Interviewer: What surface of the target does this binder cover?

Designer: A mostly helical patch on a TetR/AcrR family transcriptional regulator from Chloroflexota. The binder is a nanobody. All structures and binding outcomes here are computed estimates, and none has been measured.

Interviewer: The target sequence is: MSKQDTTSKHSEEPQETRKRIISAAARVLAEKGYDATTLREISREADAAPGLVHYYFGGKDQLLVEVLKSMGELHMQEGRELLKNVTPERFMEVAFALSATRLAEQPEAYRLRYELFSLGLHNARLSPGVRDLLAEGRDVIGQVVSWGQQLGAVSPSANRDALASLLLAVFDGLALQKMMDPTVDVDAVYQLLAQMIRGLPSDEK

The starting nanobody is: QLQLVESGGGLVQAGGSMRLSCAASRNLHGYALGWHRQAPGKQRELVAKIIGTIPLYADSVKGRFTISRDNTKNTVYLQMNSLKVEDTAVYYCAARRYFLPEPYWGQGTQVTVSS

Numbering runs sequentially along each chain, with no antibody scheme. What happens on changing the binder's phenylalanine 99 to tyrosine, in the CDR3 loop?

Designer: Predicted binding is improved. Both rings lie against the target's Met71 and Gln106, but tyrosine trades His75 and Ala109 for Ala26 and Ala30. Its hydroxyl may favor a different seating of the ring. This design becomes the template, the best so far and the basis for further changes.

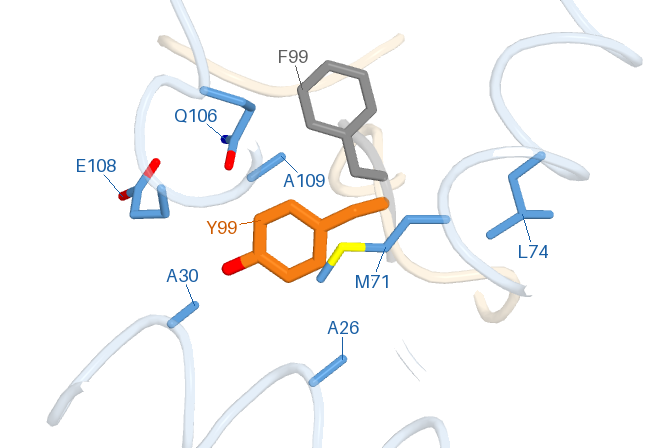
Phenylalanine 99 to tyrosine, with the old side chain gray, the new one orange, and target residues including Ala26, Ala30, Met71 and Gln106 blue. Dashes in these pictures mark polar contacts in a single prediction; the description keeps to bonds found in a majority of the models.

Interviewer: What about tyrosine 31 to isoleucine, in CDR1?

Designer: That greatly reduces predicted binding. Tyrosine only grazes the target's Glu105, and isoleucine makes no lasting contact, so the contacts hardly explain such a loss. The ring may support the binder's own loop.

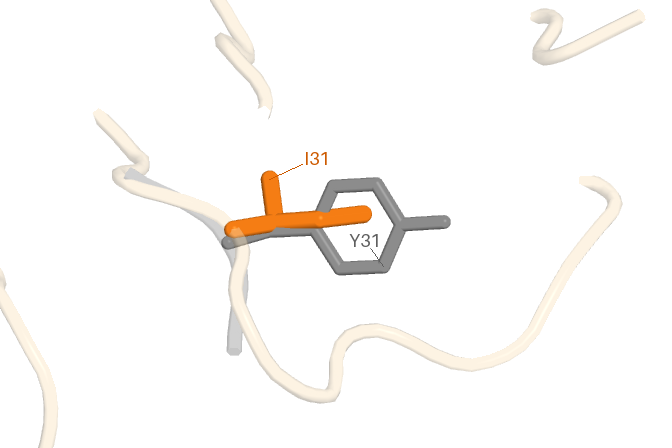
Tyrosine 31 to isoleucine, with no target residue close enough to draw.

Interviewer: And isoleucine 54 to leucine with proline 55 to threonine, in CDR2?

Designer: Together they improve predicted binding, and both enter the template. Leucine meets the same hydrophobic target residues as isoleucine, Leu82, Ala97 and Leu98, while position 55 still just brushes Leu82. Side-chain shape or a freer backbone could be responsible, but neither change can be credited alone.

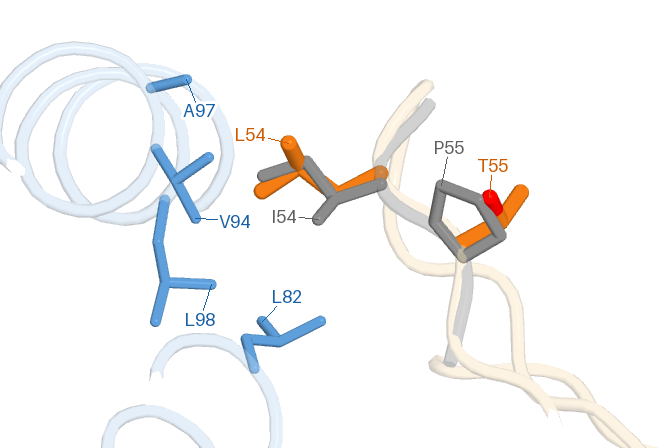
Isoleucine 54 to leucine and proline 55 to threonine, near target Leu82, Val94, Ala97 and Leu98.

Interviewer: How does glycine 30 to arginine fare, in CDR1?

Designer: Predicted binding is reduced. Arginine forms a salt bridge with the target's Glu108, but glycine's backbone hydrogen bond to Glu105 disappears. The binder's His29 and Tyr98 also lose Glu105, with Tyr98 turning to target Glu108 and Met71. The new contacts apparently fail to repay that disruption.

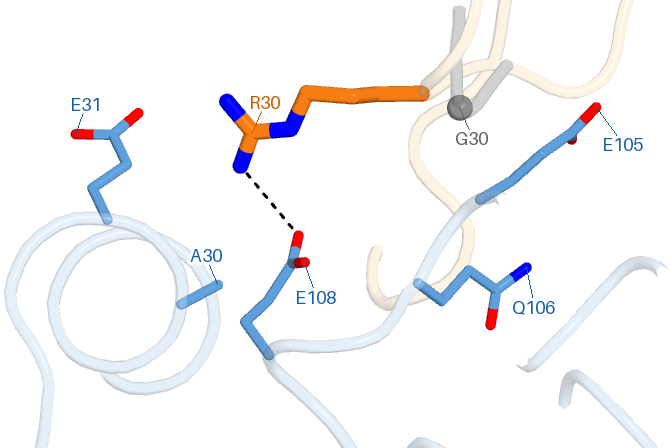
Glycine 30 to arginine, near target Glu105, Gln106 and Glu108.

Interviewer: What does arginine 96 to threonine do, in CDR3?

Designer: It sharply reduces predicted binding. Arginine makes a salt bridge with the target's Glu78, and with threonine the binder cannot be placed reliably. A short, neutral side chain probably cannot replace that charge pair.

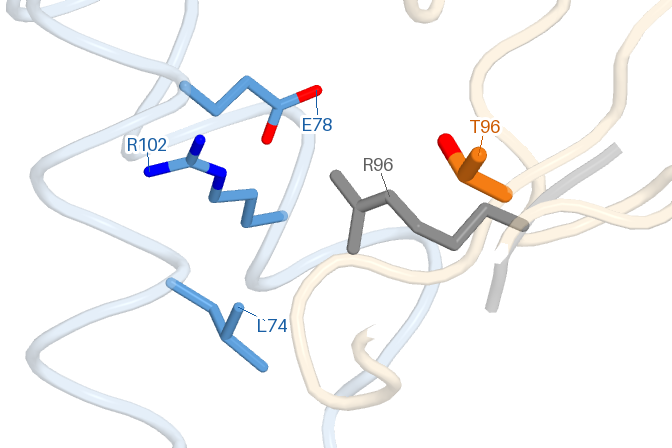
Arginine 96 to threonine, near target Leu74, Glu78 and Arg102.

Interviewer: And leucine 100 to lysine, in the same loop?

Designer: Here predicted binding is reduced. Leucine rests against the target's Ala26 and Arg27, whereas lysine only skims Ser23 and Leu74. The binder's Tyr98 also loses its hold on target Glu105. A positive charge plausibly sits poorly beside Arg27, where a nonpolar side chain can pack.

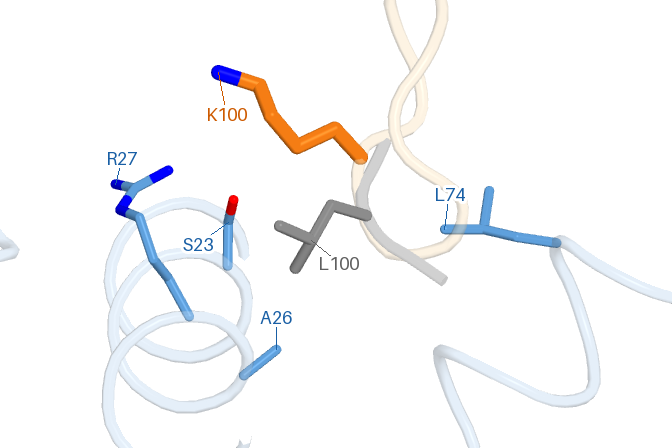
Leucine 100 to lysine, near target Ser23, Ala26, Arg27 and Leu74.

Interviewer: What about its neighbor, tyrosine 99 to serine?

Designer: This design has reduced predicted binding. In the current template, the ring contacts the target's Met71, Arg102, Gln106 and Ala109. Serine keeps Met71 and hydrogen bonds to Gln106, but that seems a poor exchange for a broad aromatic surface.

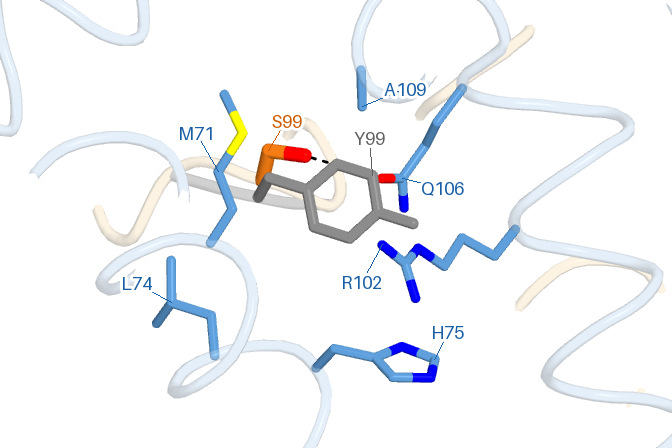
Tyrosine 99 to serine, near target Met71, Arg102, Gln106 and Ala109.

Interviewer: And tyrosine 98 to arginine, also in CDR3?

Designer: Predicted binding is greatly improved. Tyrosine lies along the target's Thr101, Arg102, Glu105 and Gln106, hydrogen bonding to Glu105. Arginine forms salt bridges with both Glu78 and Glu105, hydrogen bonds to Thr101's side chain and backbone, and stays against Gln106. Placing a long, positive side chain between those acids likely outweighs the loss of binder Gly30's backbone bond to Glu105. Arg98 joins the template.

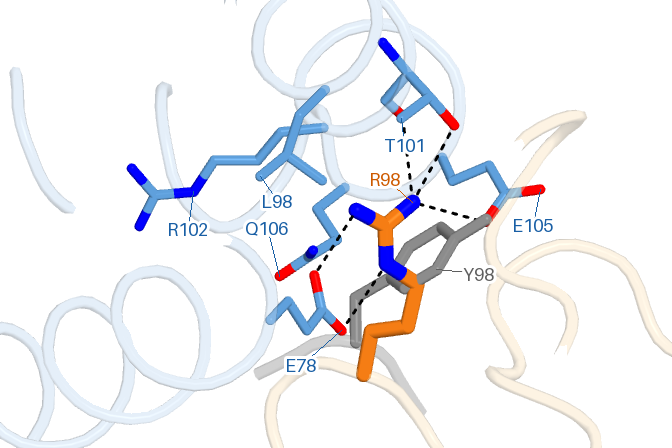
Tyrosine 98 to arginine, near target Glu78, Thr101, Glu105 and Gln106.

Interviewer: On that template, how does glycine 30 to asparagine fare?

Designer: The result is a large reduction in predicted binding. Glycine now makes only glancing contact with the target's Glu105, yet asparagine leaves no dependable model of the complex. The loop may need glycine's small size or its unusual backbone angles.

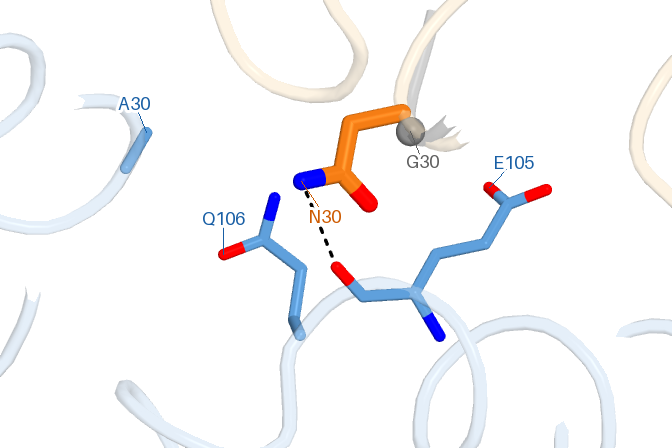
Glycine 30 to asparagine, near target Ala30, Glu105 and Gln106.

Interviewer: What about glycine 30 to tyrosine with arginine 98 to serine?

Designer: The pair strongly reduces predicted binding. Tyrosine settles against the target's Glu105, while binder His29 loses its contacts with target Ala104 and Glu105. Serine hydrogen bonds to the target's His75 and Gln106, but arginine's salt bridges are gone. Either change could be costly, and this design cannot separate them.

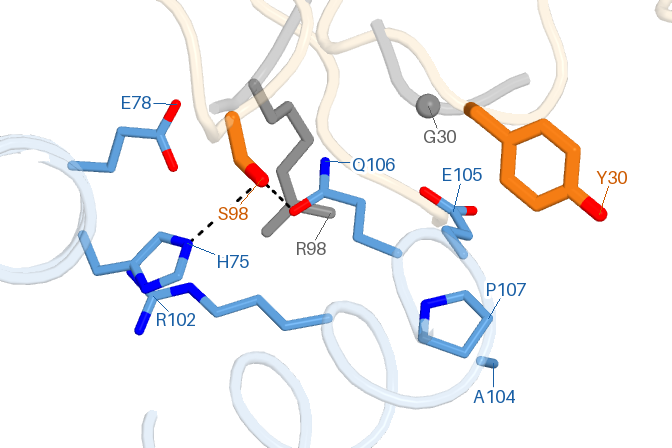
Glycine 30 to tyrosine and arginine 98 to serine, near target His75, Glu78, Glu105 and Gln106.

Interviewer: And arginine 98 to proline, alone?

Designer: Predicted binding is greatly reduced. Proline retains only the contact with target Gln106, giving up Glu78, Glu105 and Thr101, and the binder's Ile51 and Leu56 come off target Leu82. This fits a need for arginine's charge and reach, though proline may also distort the loop.

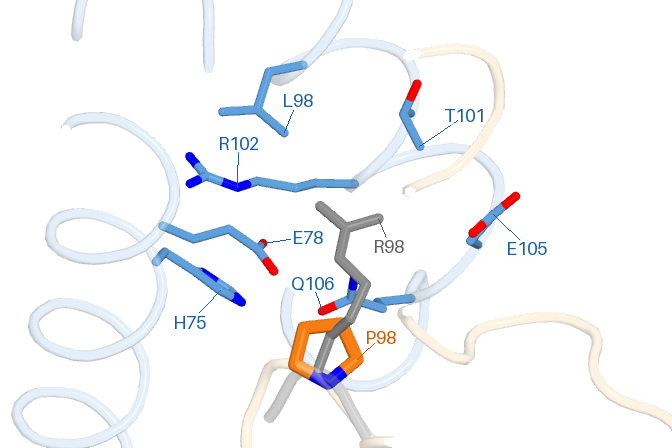
Arginine 98 to proline, near target Glu78, Thr101, Glu105 and Gln106.

Interviewer: What does glycine 30 to histidine do?

Designer: It markedly reduces predicted binding. Histidine lies against the target's Glu105 and hydrogen bonds to its backbone, which is more than glycine offers. However, binder His29 loses target Ala104 and Glu105, and binder Arg98 loses its packing against target Thr101. As with arginine here, a side chain seems to gain contacts at its neighbors' expense.

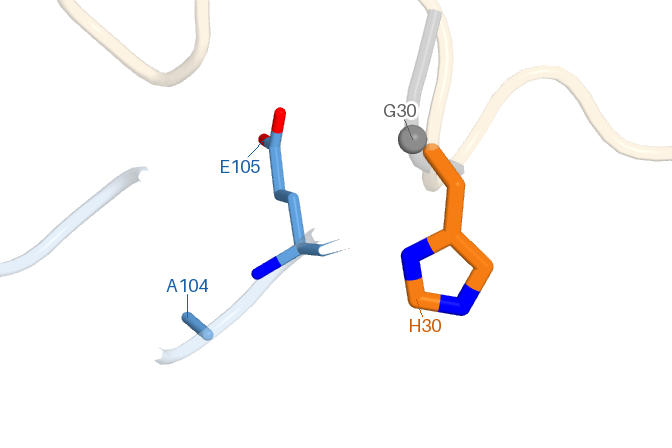
Glycine 30 to histidine, near target Ala104 and Glu105.

Interviewer: How about lysine 49 to alanine, in CDR2?

Designer: Predicted binding is heavily reduced. Alanine cannot make lysine's salt bridge to the target's Glu81, and the binder's placement becomes uncertain. That suggests the charge pair helps anchor it.

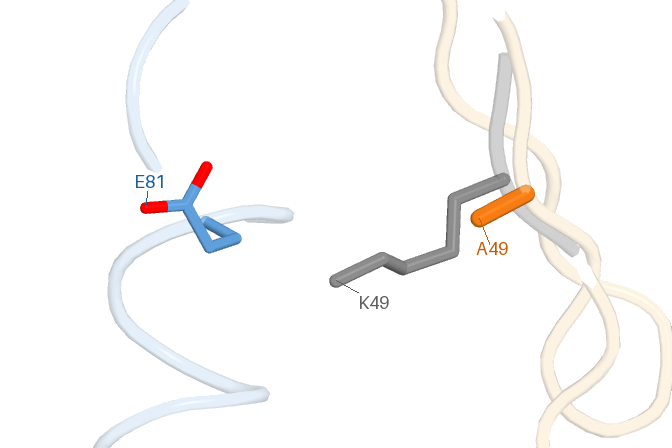
Lysine 49 to alanine, near target Glu81.

Interviewer: And glycine 52 to asparagine with leucine 54 to isoleucine, in the same loop?

Designer: Together they greatly reduce predicted binding, and the contacts do not explain why. Where glycine scarcely reaches the target's Thr101 and Glu105, asparagine rests on the former and hydrogen bonds to the latter. Isoleucine keeps leucine's partners. Losing glycine may strain the loop, but neither change is isolated.

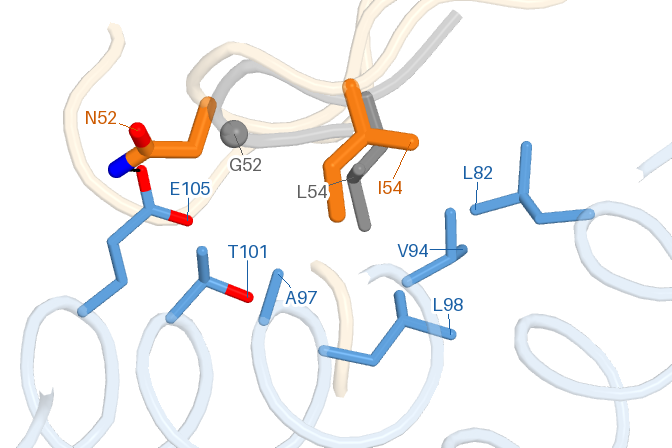
Glycine 52 to asparagine and leucine 54 to isoleucine, near target Leu82, Leu98, Thr101 and Glu105.

Interviewer: What about leucine 54 to tryptophan with proline 101 to valine, in CDR2 and CDR3?

Designer: Predicted binding is much reduced. In the template, leucine fits against the target's Leu82, Ala97 and Leu98, and proline against Leu74. With both replaced, no trustworthy arrangement emerges. Tryptophan may be too bulky, valine may loosen CDR3, or both.

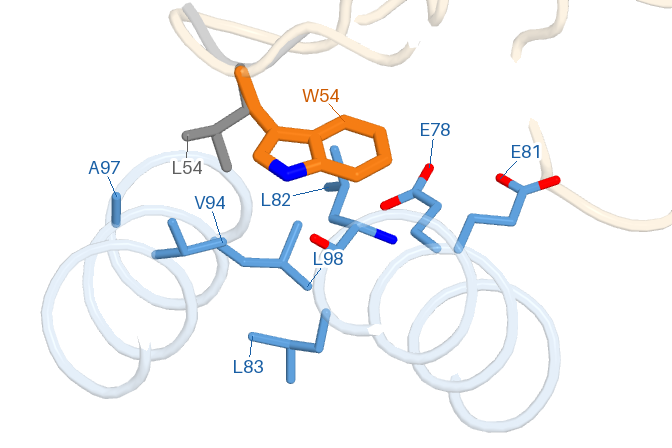
Leucine 54 to tryptophan, laid onto the template's pose, near target Leu82, Val94, Ala97 and Leu98.

Interviewer: Which design is best overall?

Designer: The one combining phenylalanine 99 to tyrosine, isoleucine 54 to leucine, proline 55 to threonine and tyrosine 98 to arginine. Its predicted binding is greatly improved over the start, and its interface is modelled with confidence.

Its sequence is: QLQLVESGGGLVQAGGSMRLSCAASRNLHGYALGWHRQAPGKQRELVAKIIGTLTLYADSVKGRFTISRDNTKNTVYLQMNSLKVEDTAVYYCAARRRYLPEPYWGQGTQVTVSS

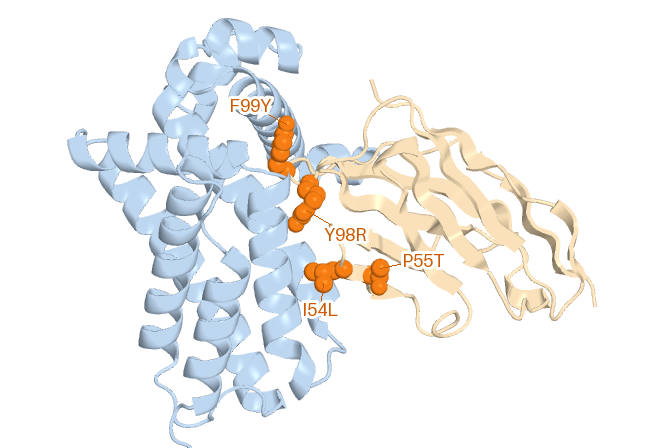
The whole final complex, with the target pale blue, the binder pale orange, and side chains that differ from the start as orange spheres.

Interviewer: So what does this target want from a binder?

Designer: The predictions favor long, positive side chains facing its glutamates: binder Lys49 at target Glu81, Arg96 at Glu78, and Arg98 between Glu78 and Glu105.

Around these, they favor hydrophobic packing. The binder's medium-sized Ile51, Leu54 and Leu56 gather around target Leu82. In CDR3, aromatic Tyr99 covers the target's Ala26, Ala30 and Met71, nonpolar Leu100 meets target Ser23 and Arg27, and Pro101 meets target Leu74.

They also favor keeping the binder's Gly30 and Tyr31, and possibly Gly52, despite their slight contact, with His29 left against target Ala104 and Glu105. They argue against removing the salt bridges, shrinking position 99, putting a positive charge at 100, or adding a side chain at 30, even one that makes new contacts.